Engineer: The target is a HEAT repeat domain-containing protein from Pseudomonadota, possibly a single domain of it. The site is mostly helical, and the binder is an antibody Fv.

Target: MKQMNTTIDEFFKLAAHAEFIAENAMDQPLEPALEVVLSFVQSHLDQRFEFATAFLDVLRDPEKGPPELVEYCMHELKWPEVREAIQAWLDSERSERVRHVLRKQLLAFDENWYDANFYDRFKP

Starting Fv: VH: QVQLVQSGAEVKKPGASVKVSCKASGYYFITRIINWVRQAPGQGLEWMGDIDPSDGDTQYDKKFQGRVTMTRDTSISTAYMELSRLRSDDTAVYYCAREGYLSSSGPGLYVWGQGTTVTVSS VL: DIQMTQSPSFLSASVGDRVTITCRASQGISNYLAWYQQKPEKAPKRLIYAADNLQSGVPSRFSGSGSGTEFTLTISSLQPEDFATYYCQQSYSLTLTFGQGTKLEIK

Backbone model:
């Protein structure tokens, strides 16, 4: 039986807005849209495993959200179940271009993440 | 809206180098890989390589390895492709193209620059 | 490198015709294939991604199919603006490769 999950529906709405900004907004900052998603996830942590699945869905579907969303949120949250799922995908993925993207996603779990320098949240 | 605007046409002699620029606007420059594709007169499309603007990481088709250098300047949202030791068969239109989001469905070259004609003649 | 072979290289057709262009990969590439349209002196425009997904804003007369090594682009009822060169492109490997192109001409 399929259940409606309005919290996950809202996550995807917010993620889609971030994708719209990333693809269409001239000079509009992306980080505020990513922060809205992160704050939403942090206010509904009782649904952590549903969110973990949703983050992976973003990586698999270009219409659902930008890959920066997963990097941004996971640099803060560092959920091991998301890291493990990305690693498992990488281990079985045969496309070298997709493997390259997945390797870059895994870097966001490191404290030394190079791209952190582009985000106000993560600057010293 | 997303745009890639390239530098103007170039005429070069054999043995010279050419550097083509590709200025991005309408999105966060560091968030998407920039590809370089060329097309000789009357010929098909030929992928040359790509650059990740976030860290400057590159990969090149082996045909161009050793002659091509791809760089970027994030402060002006601009990618560059430099091809050295030019020969007459490097005469082509050179395009930059931004990848769309990468997933299990694979990347596509969604947004293209207008092209830069490079003519190599003695 | 993965070689992409299109057929036919040239196709002559009339407005209203159904047109099919095929693309063959030298090894399996799953559905990591895109189709592009290019008009003279213009940059290519992506029509189809992931073998069968229509790019937003592309007319529904365009469709893609296939997986593995064999792919097709179909134009169900050819329009005057469809006369162009069409390319397939694989994105399975790190090195992207294009088919040699199919020039679609008016009969």

Analyst: Every effect on binding described here, like every structure, comes from computation rather than experiment. Numbering is sequential along each chain. Antibody residues are marked heavy or light, and the rest are the target's. Initially, heavy R32 and R98 pair with an acidic patch around target E23, heavy-chain carboxylates meet target R97 and K104, and the light chain lies along target E93 to H100.

Engineer: Is heavy I30L/heavy D57K/light Y92H likely to gain or lose affinity?

Analyst: It is predicted to lose affinity, so the start remains the current lead. Originally, heavy I30 rests on target F118, heavy D57 grazes target H100, and light Y92 lies against target R94 and S95. The mutant cannot be placed reliably, so contacts cannot explain the loss.

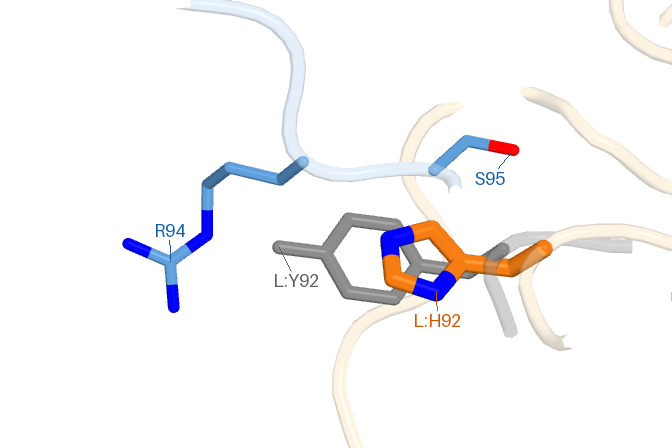
Light Y92H by target R94 and S95, with the old side chain gray, the new orange and target residues blue. These views use one predicted model apiece and draw its polar contacts as dashes; a bond that most other predictions lack is treated as absent in the text.

Engineer: Does heavy S54H/heavy Y110N/light L94V bind less or more avidly?

Analyst: About equally, by prediction, and it is not kept. Heavy H54 and N110 gain hydrogen bonds to target D115 and E23, respectively. However, the smaller light V94 loses target H100, and heavy D55 loses its salt bridge to target K104. These changes may cancel.

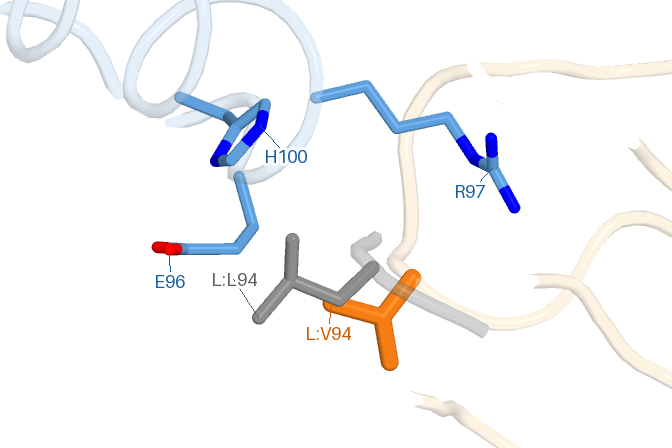
Light L94V by target E96, R97 and H100.

Engineer: Does heavy T31R/heavy D52E/light L96M leave binding unchanged?

Analyst: No, predicted binding goes up, making this the current lead. In CDR-H1, heavy R31 trades threonine's hydrogen bond to target E68 for salt bridges with E71 and D115, plausibly through its reach and positive charge. Heavy E52 still pairs with target K104, and light M96 still contacts target R97. No mutation can be credited alone.

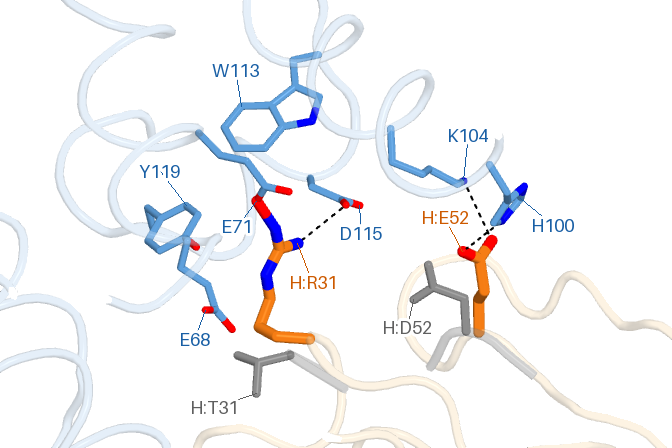
Heavy T31R/heavy D52E by target E68, E71, K104 and D115.

Engineer: Is heavy R32Y/heavy S54N likely to make the binder stickier?

Analyst: No, it is predicted to be less sticky and is dropped. Heavy Y32 cannot form arginine's salt bridges to target E23 and E68. That probably outweighs the hydrogen bond heavy N54 gains to target D115.

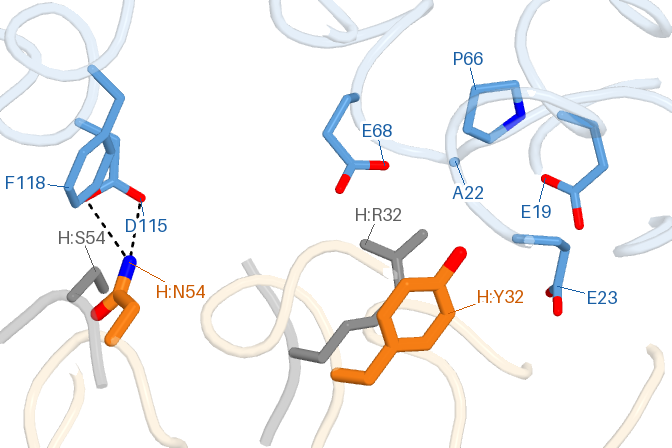
Heavy R32Y/heavy S54N by target E23, E68, D115 and F118.

Engineer: Assess whether heavy R31F/light M96L gains or loses affinity.

Analyst: Likely neither; predicted affinity holds, and the current lead stays. Heavy F31 gives up the salt bridges but nestles against target E68, F118 and Y119, so aromatic packing may substitute for charge pairing. Either residue at light 96 contacts target R97.

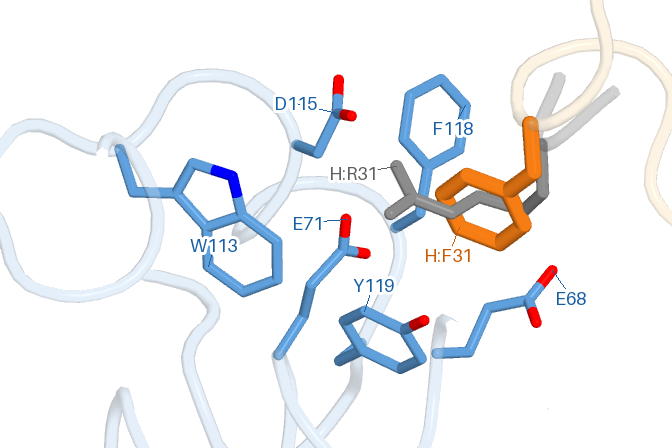
Heavy R31F by target E68, F118 and Y119.

Engineer: How avidly does heavy R31F/light S91G/light S93G bind compared with the current lead?

Analyst: About equally in the model, so it is not adopted. Heavy F31 makes the same trade. The CDR-L3 serines only skim the target, so removing their side chains may cost little. Light G93 gains a backbone hydrogen bond to target R97 while light Y92 loses its own.

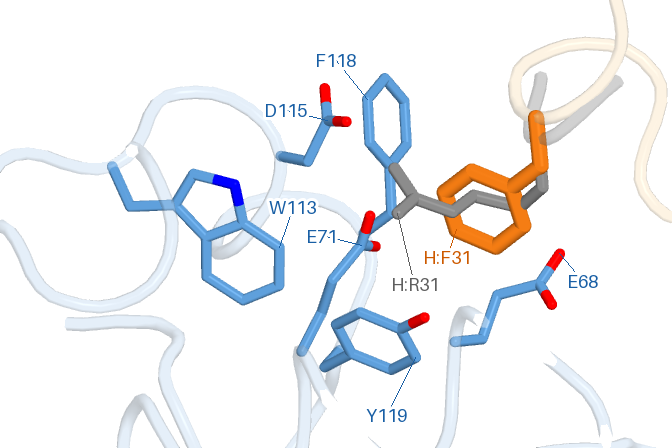
Heavy R31F by target E71, D115, F118 and Y119.

Engineer: Does heavy R31F/light S91G/light Y92I leave binding unchanged?

Analyst: Yes, predicted binding is about unchanged, and the current lead stands. Heavy F31 sits as before, and light G91 gains a backbone hydrogen bond to target S95. Light I92 loses some hydrogen bonding but still covers target R94 and S95, suggesting that a ring is dispensable here.

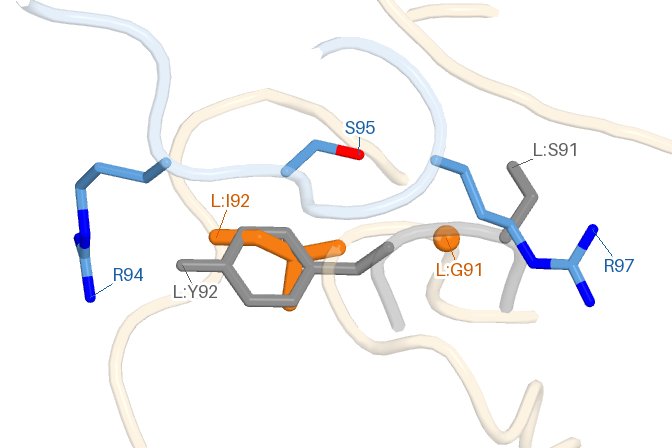
Light S91G/light Y92I by target R94, S95 and R97.

Engineer: Would heavy Y28S/light Y92P/light S93D be stickier?

Analyst: No, it is expected to be less sticky and is set aside. The small heavy S28 loses target L30, light P92 loses target R94, and light D93 makes only glancing contact. Heavy R31 also disengages from its acidic partners, so the cause may be shared.

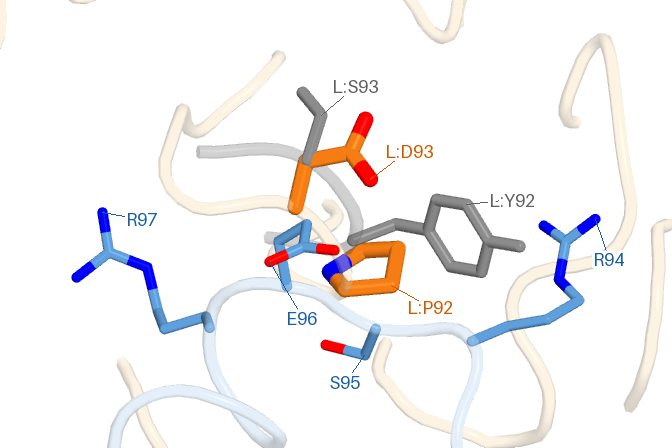
Light Y92P/light S93D by target R94, S95, E96 and R97.

Engineer: Is affinity likely to rise or fall with heavy Y28R/heavy E52D?

Analyst: It is predicted to fall, so neither mutation is kept. Heavy R28 retains target L30 and adds contacts with Q28 and P29, while the shorter heavy D52 still pairs with target K104. Heavy D55 loses that lysine, but this also happens in mutants that hold level. The contacts offer no clear explanation.

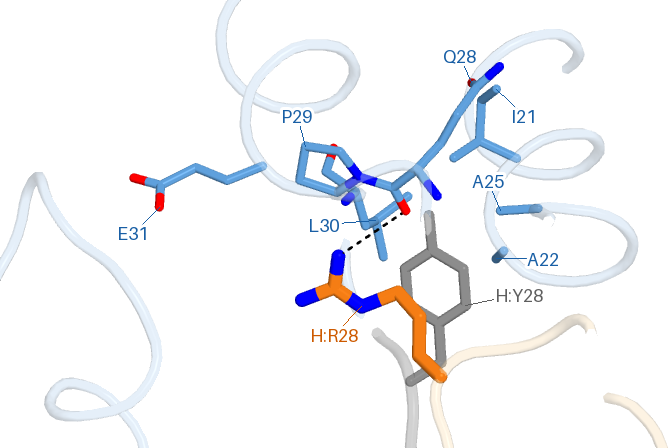
Heavy Y28R by target Q28, P29 and L30.

Engineer: Does heavy Y27A/heavy Y101R bind less or more avidly?

Analyst: Far more avidly, by prediction, and it becomes the current lead. In CDR-H3, heavy Y101 lies against target D61, P62 and P67. Arginine keeps P62, adds a salt bridge to target E19, and hydrogen-bonds to the backbone of P62 and G65. Its charged, hydrogen-donating tip plausibly suits this oxygen-rich spot. Heavy Y27 only brushes target M26, though trimming it may contribute too.

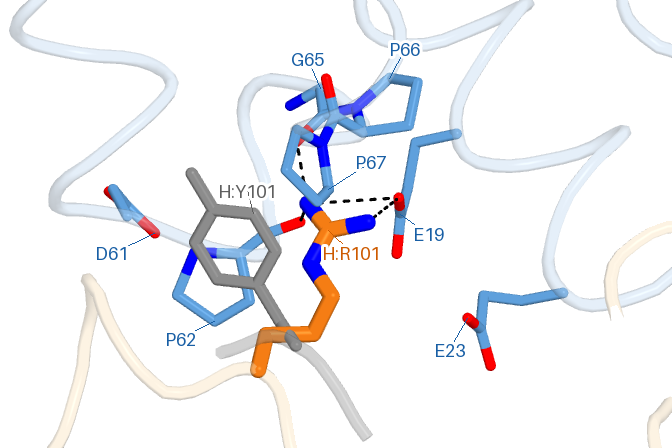
Heavy Y101R by target E19, P62, G65 and P67.

Engineer: Is binding unchanged by heavy G106Y/light Y92N?

Analyst: Yes, computed binding is about the same, and neither is carried forward. Heavy 106 makes no lasting target contact either way. Light N92 lets go of target R94 but keeps backbone hydrogen bonds with S95, E96 and R97, which may matter more than the ring.

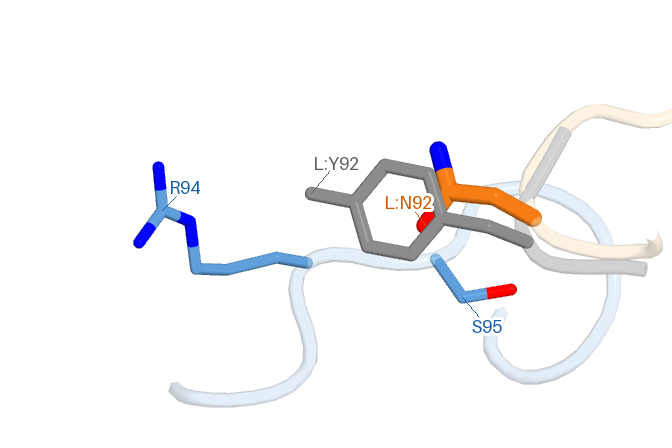
Light Y92N by target R94 and S95.

Engineer: Is heavy R98H/light L94K likely to be stickier?

Analyst: No, it is predicted to be far less sticky, so the current lead stays. Histidine at heavy 98, shorter and mostly neutral, loses the salt bridge to target E23. Light K94 keeps target E96 and R97 but loses H100, and heavy D57 loses its bonds to target H100 and K104. Any of these could contribute.

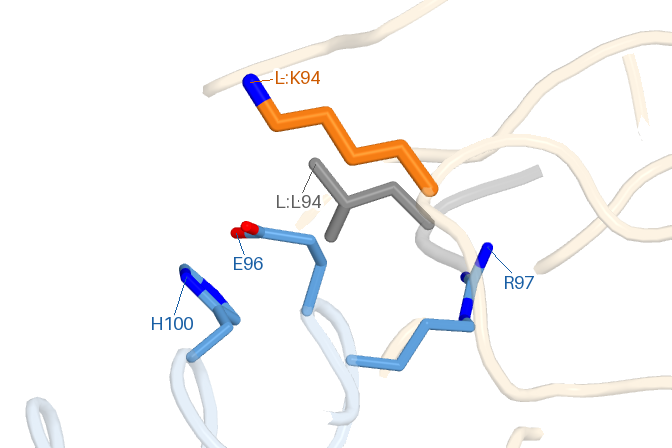
Light L94K by target E96, R97 and H100.

Engineer: Assess whether heavy R101S/light S91E gains or loses affinity.

Analyst: A large loss is predicted, and it is dropped. Heavy S101 hydrogen-bonds to target E19 but lacks arginine's salt bridge and its hold on P62 and G65. Light E91, like serine, hardly meets the target. This supports a role for heavy R101, although heavy D57 again loses its bonds.

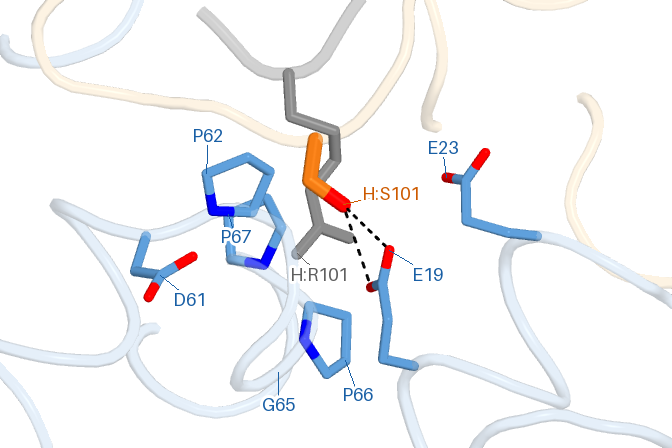
Heavy R101S by target E19, P62 and G65.

Engineer: Does heavy Q59N/heavy R98Q bind less or more avidly than the current lead?

Analyst: Far less avidly in the model, so it is not kept. Heavy N59 loses a faint contact with target H100, neutral heavy Q98 loses target E23, and the heavy D57 bonds disappear again. Both mutants replacing heavy R98 fall sharply, suggesting its salt bridge matters, though neither isolates it.

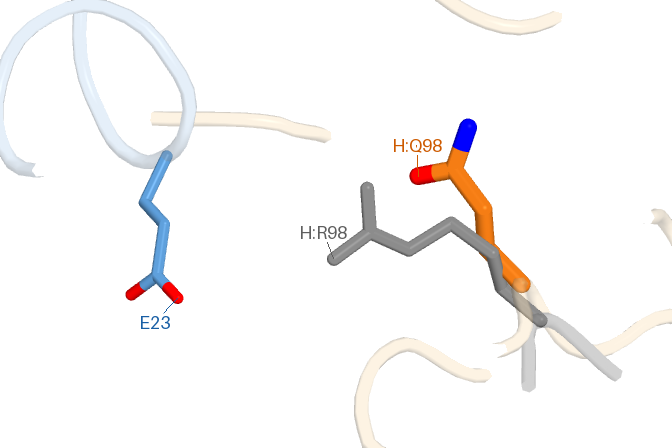
Heavy R98Q by target E23.

Engineer: Does heavy S54N/light S30Y leave binding unchanged?

Analyst: No, predicted binding goes up, and both are kept. In CDR-H2, heavy N54 hydrogen-bonds to target D115, which serine only grazes. In CDR-L1, light Y30 lies against and hydrogen-bonds to target R94, where serine has no stable contact. Longer side chains may help in both places. Heavy S54N also appears in the weaker heavy R32Y mutant, which hints that losing that arginine causes the earlier drop.

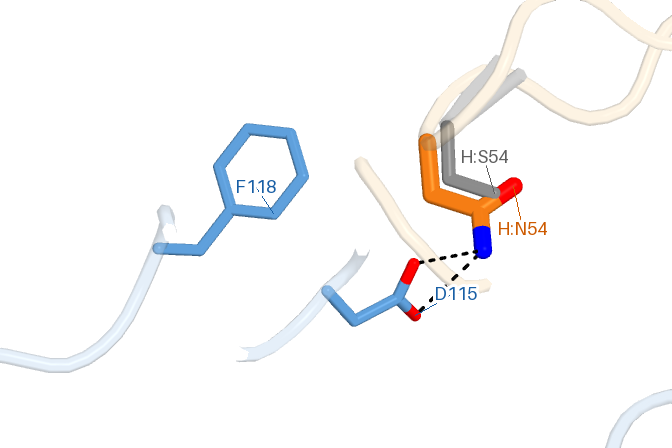
Heavy S54N by target D115 and F118.

Engineer: Which design is best overall?

Analyst: This last one, which carries heavy Y27A/T31R/D52E/S54N/Y101R and light S30Y/L96M. It is predicted to bind far better than the start, with a confidently modelled interface.

Final Fv: VH: QVQLVQSGAEVKKPGASVKVSCKASGAYFIRRIINWVRQAPGQGLEWMGDIEPNDGDTQYDKKFQGRVTMTRDTSISTAYMELSRLRSDDTAVYYCAREGRLSSSGPGLYVWGQGTTVTVSS VL: DIQMTQSPSFLSASVGDRVTITCRASQGIYNYLAWYQQKPEKAPKRLIYAADNLQSGVPSRFSGSGSGTEFTLTISSLQPEDFATYYCQQSYSLTMTFGQGTKLEIK

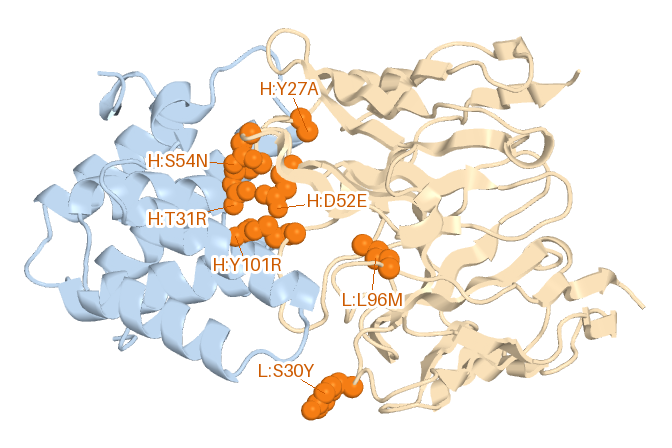
The final complex, with the target pale blue, the binder pale orange and side chains that differ from the start as orange spheres.

Engineer: What does this target want from a binder?

Analyst: The predictions favor matched charges, although grouped mutations make each assignment an inference. Arginines at heavy 32 and 98 meet target E23, with the former also reaching E68. Arginine is favored at heavy 101 too; in the final model it contacts target P62, G65 and P67, without the earlier E19 salt bridge. Acidic heavy D50 and E99 hold target R97, while heavy E52, D55 and D57 surround target K104.

Around these, the predictions favor tyrosine at heavy 28 against target L30, and heavy N54 together with light Y30 for hydrogen bonds to target D115 and R94. Heavy 31 accepts arginine or phenylalanine. Light CDR-L3 relies largely on backbone bonds along target S95 to R97, and light 92 tolerates isoleucine or asparagine, whereas mutants with histidine or proline there fare worse. Above all, the predictions argue against replacing the arginines at heavy 32, 98 and 101 with neutral side chains.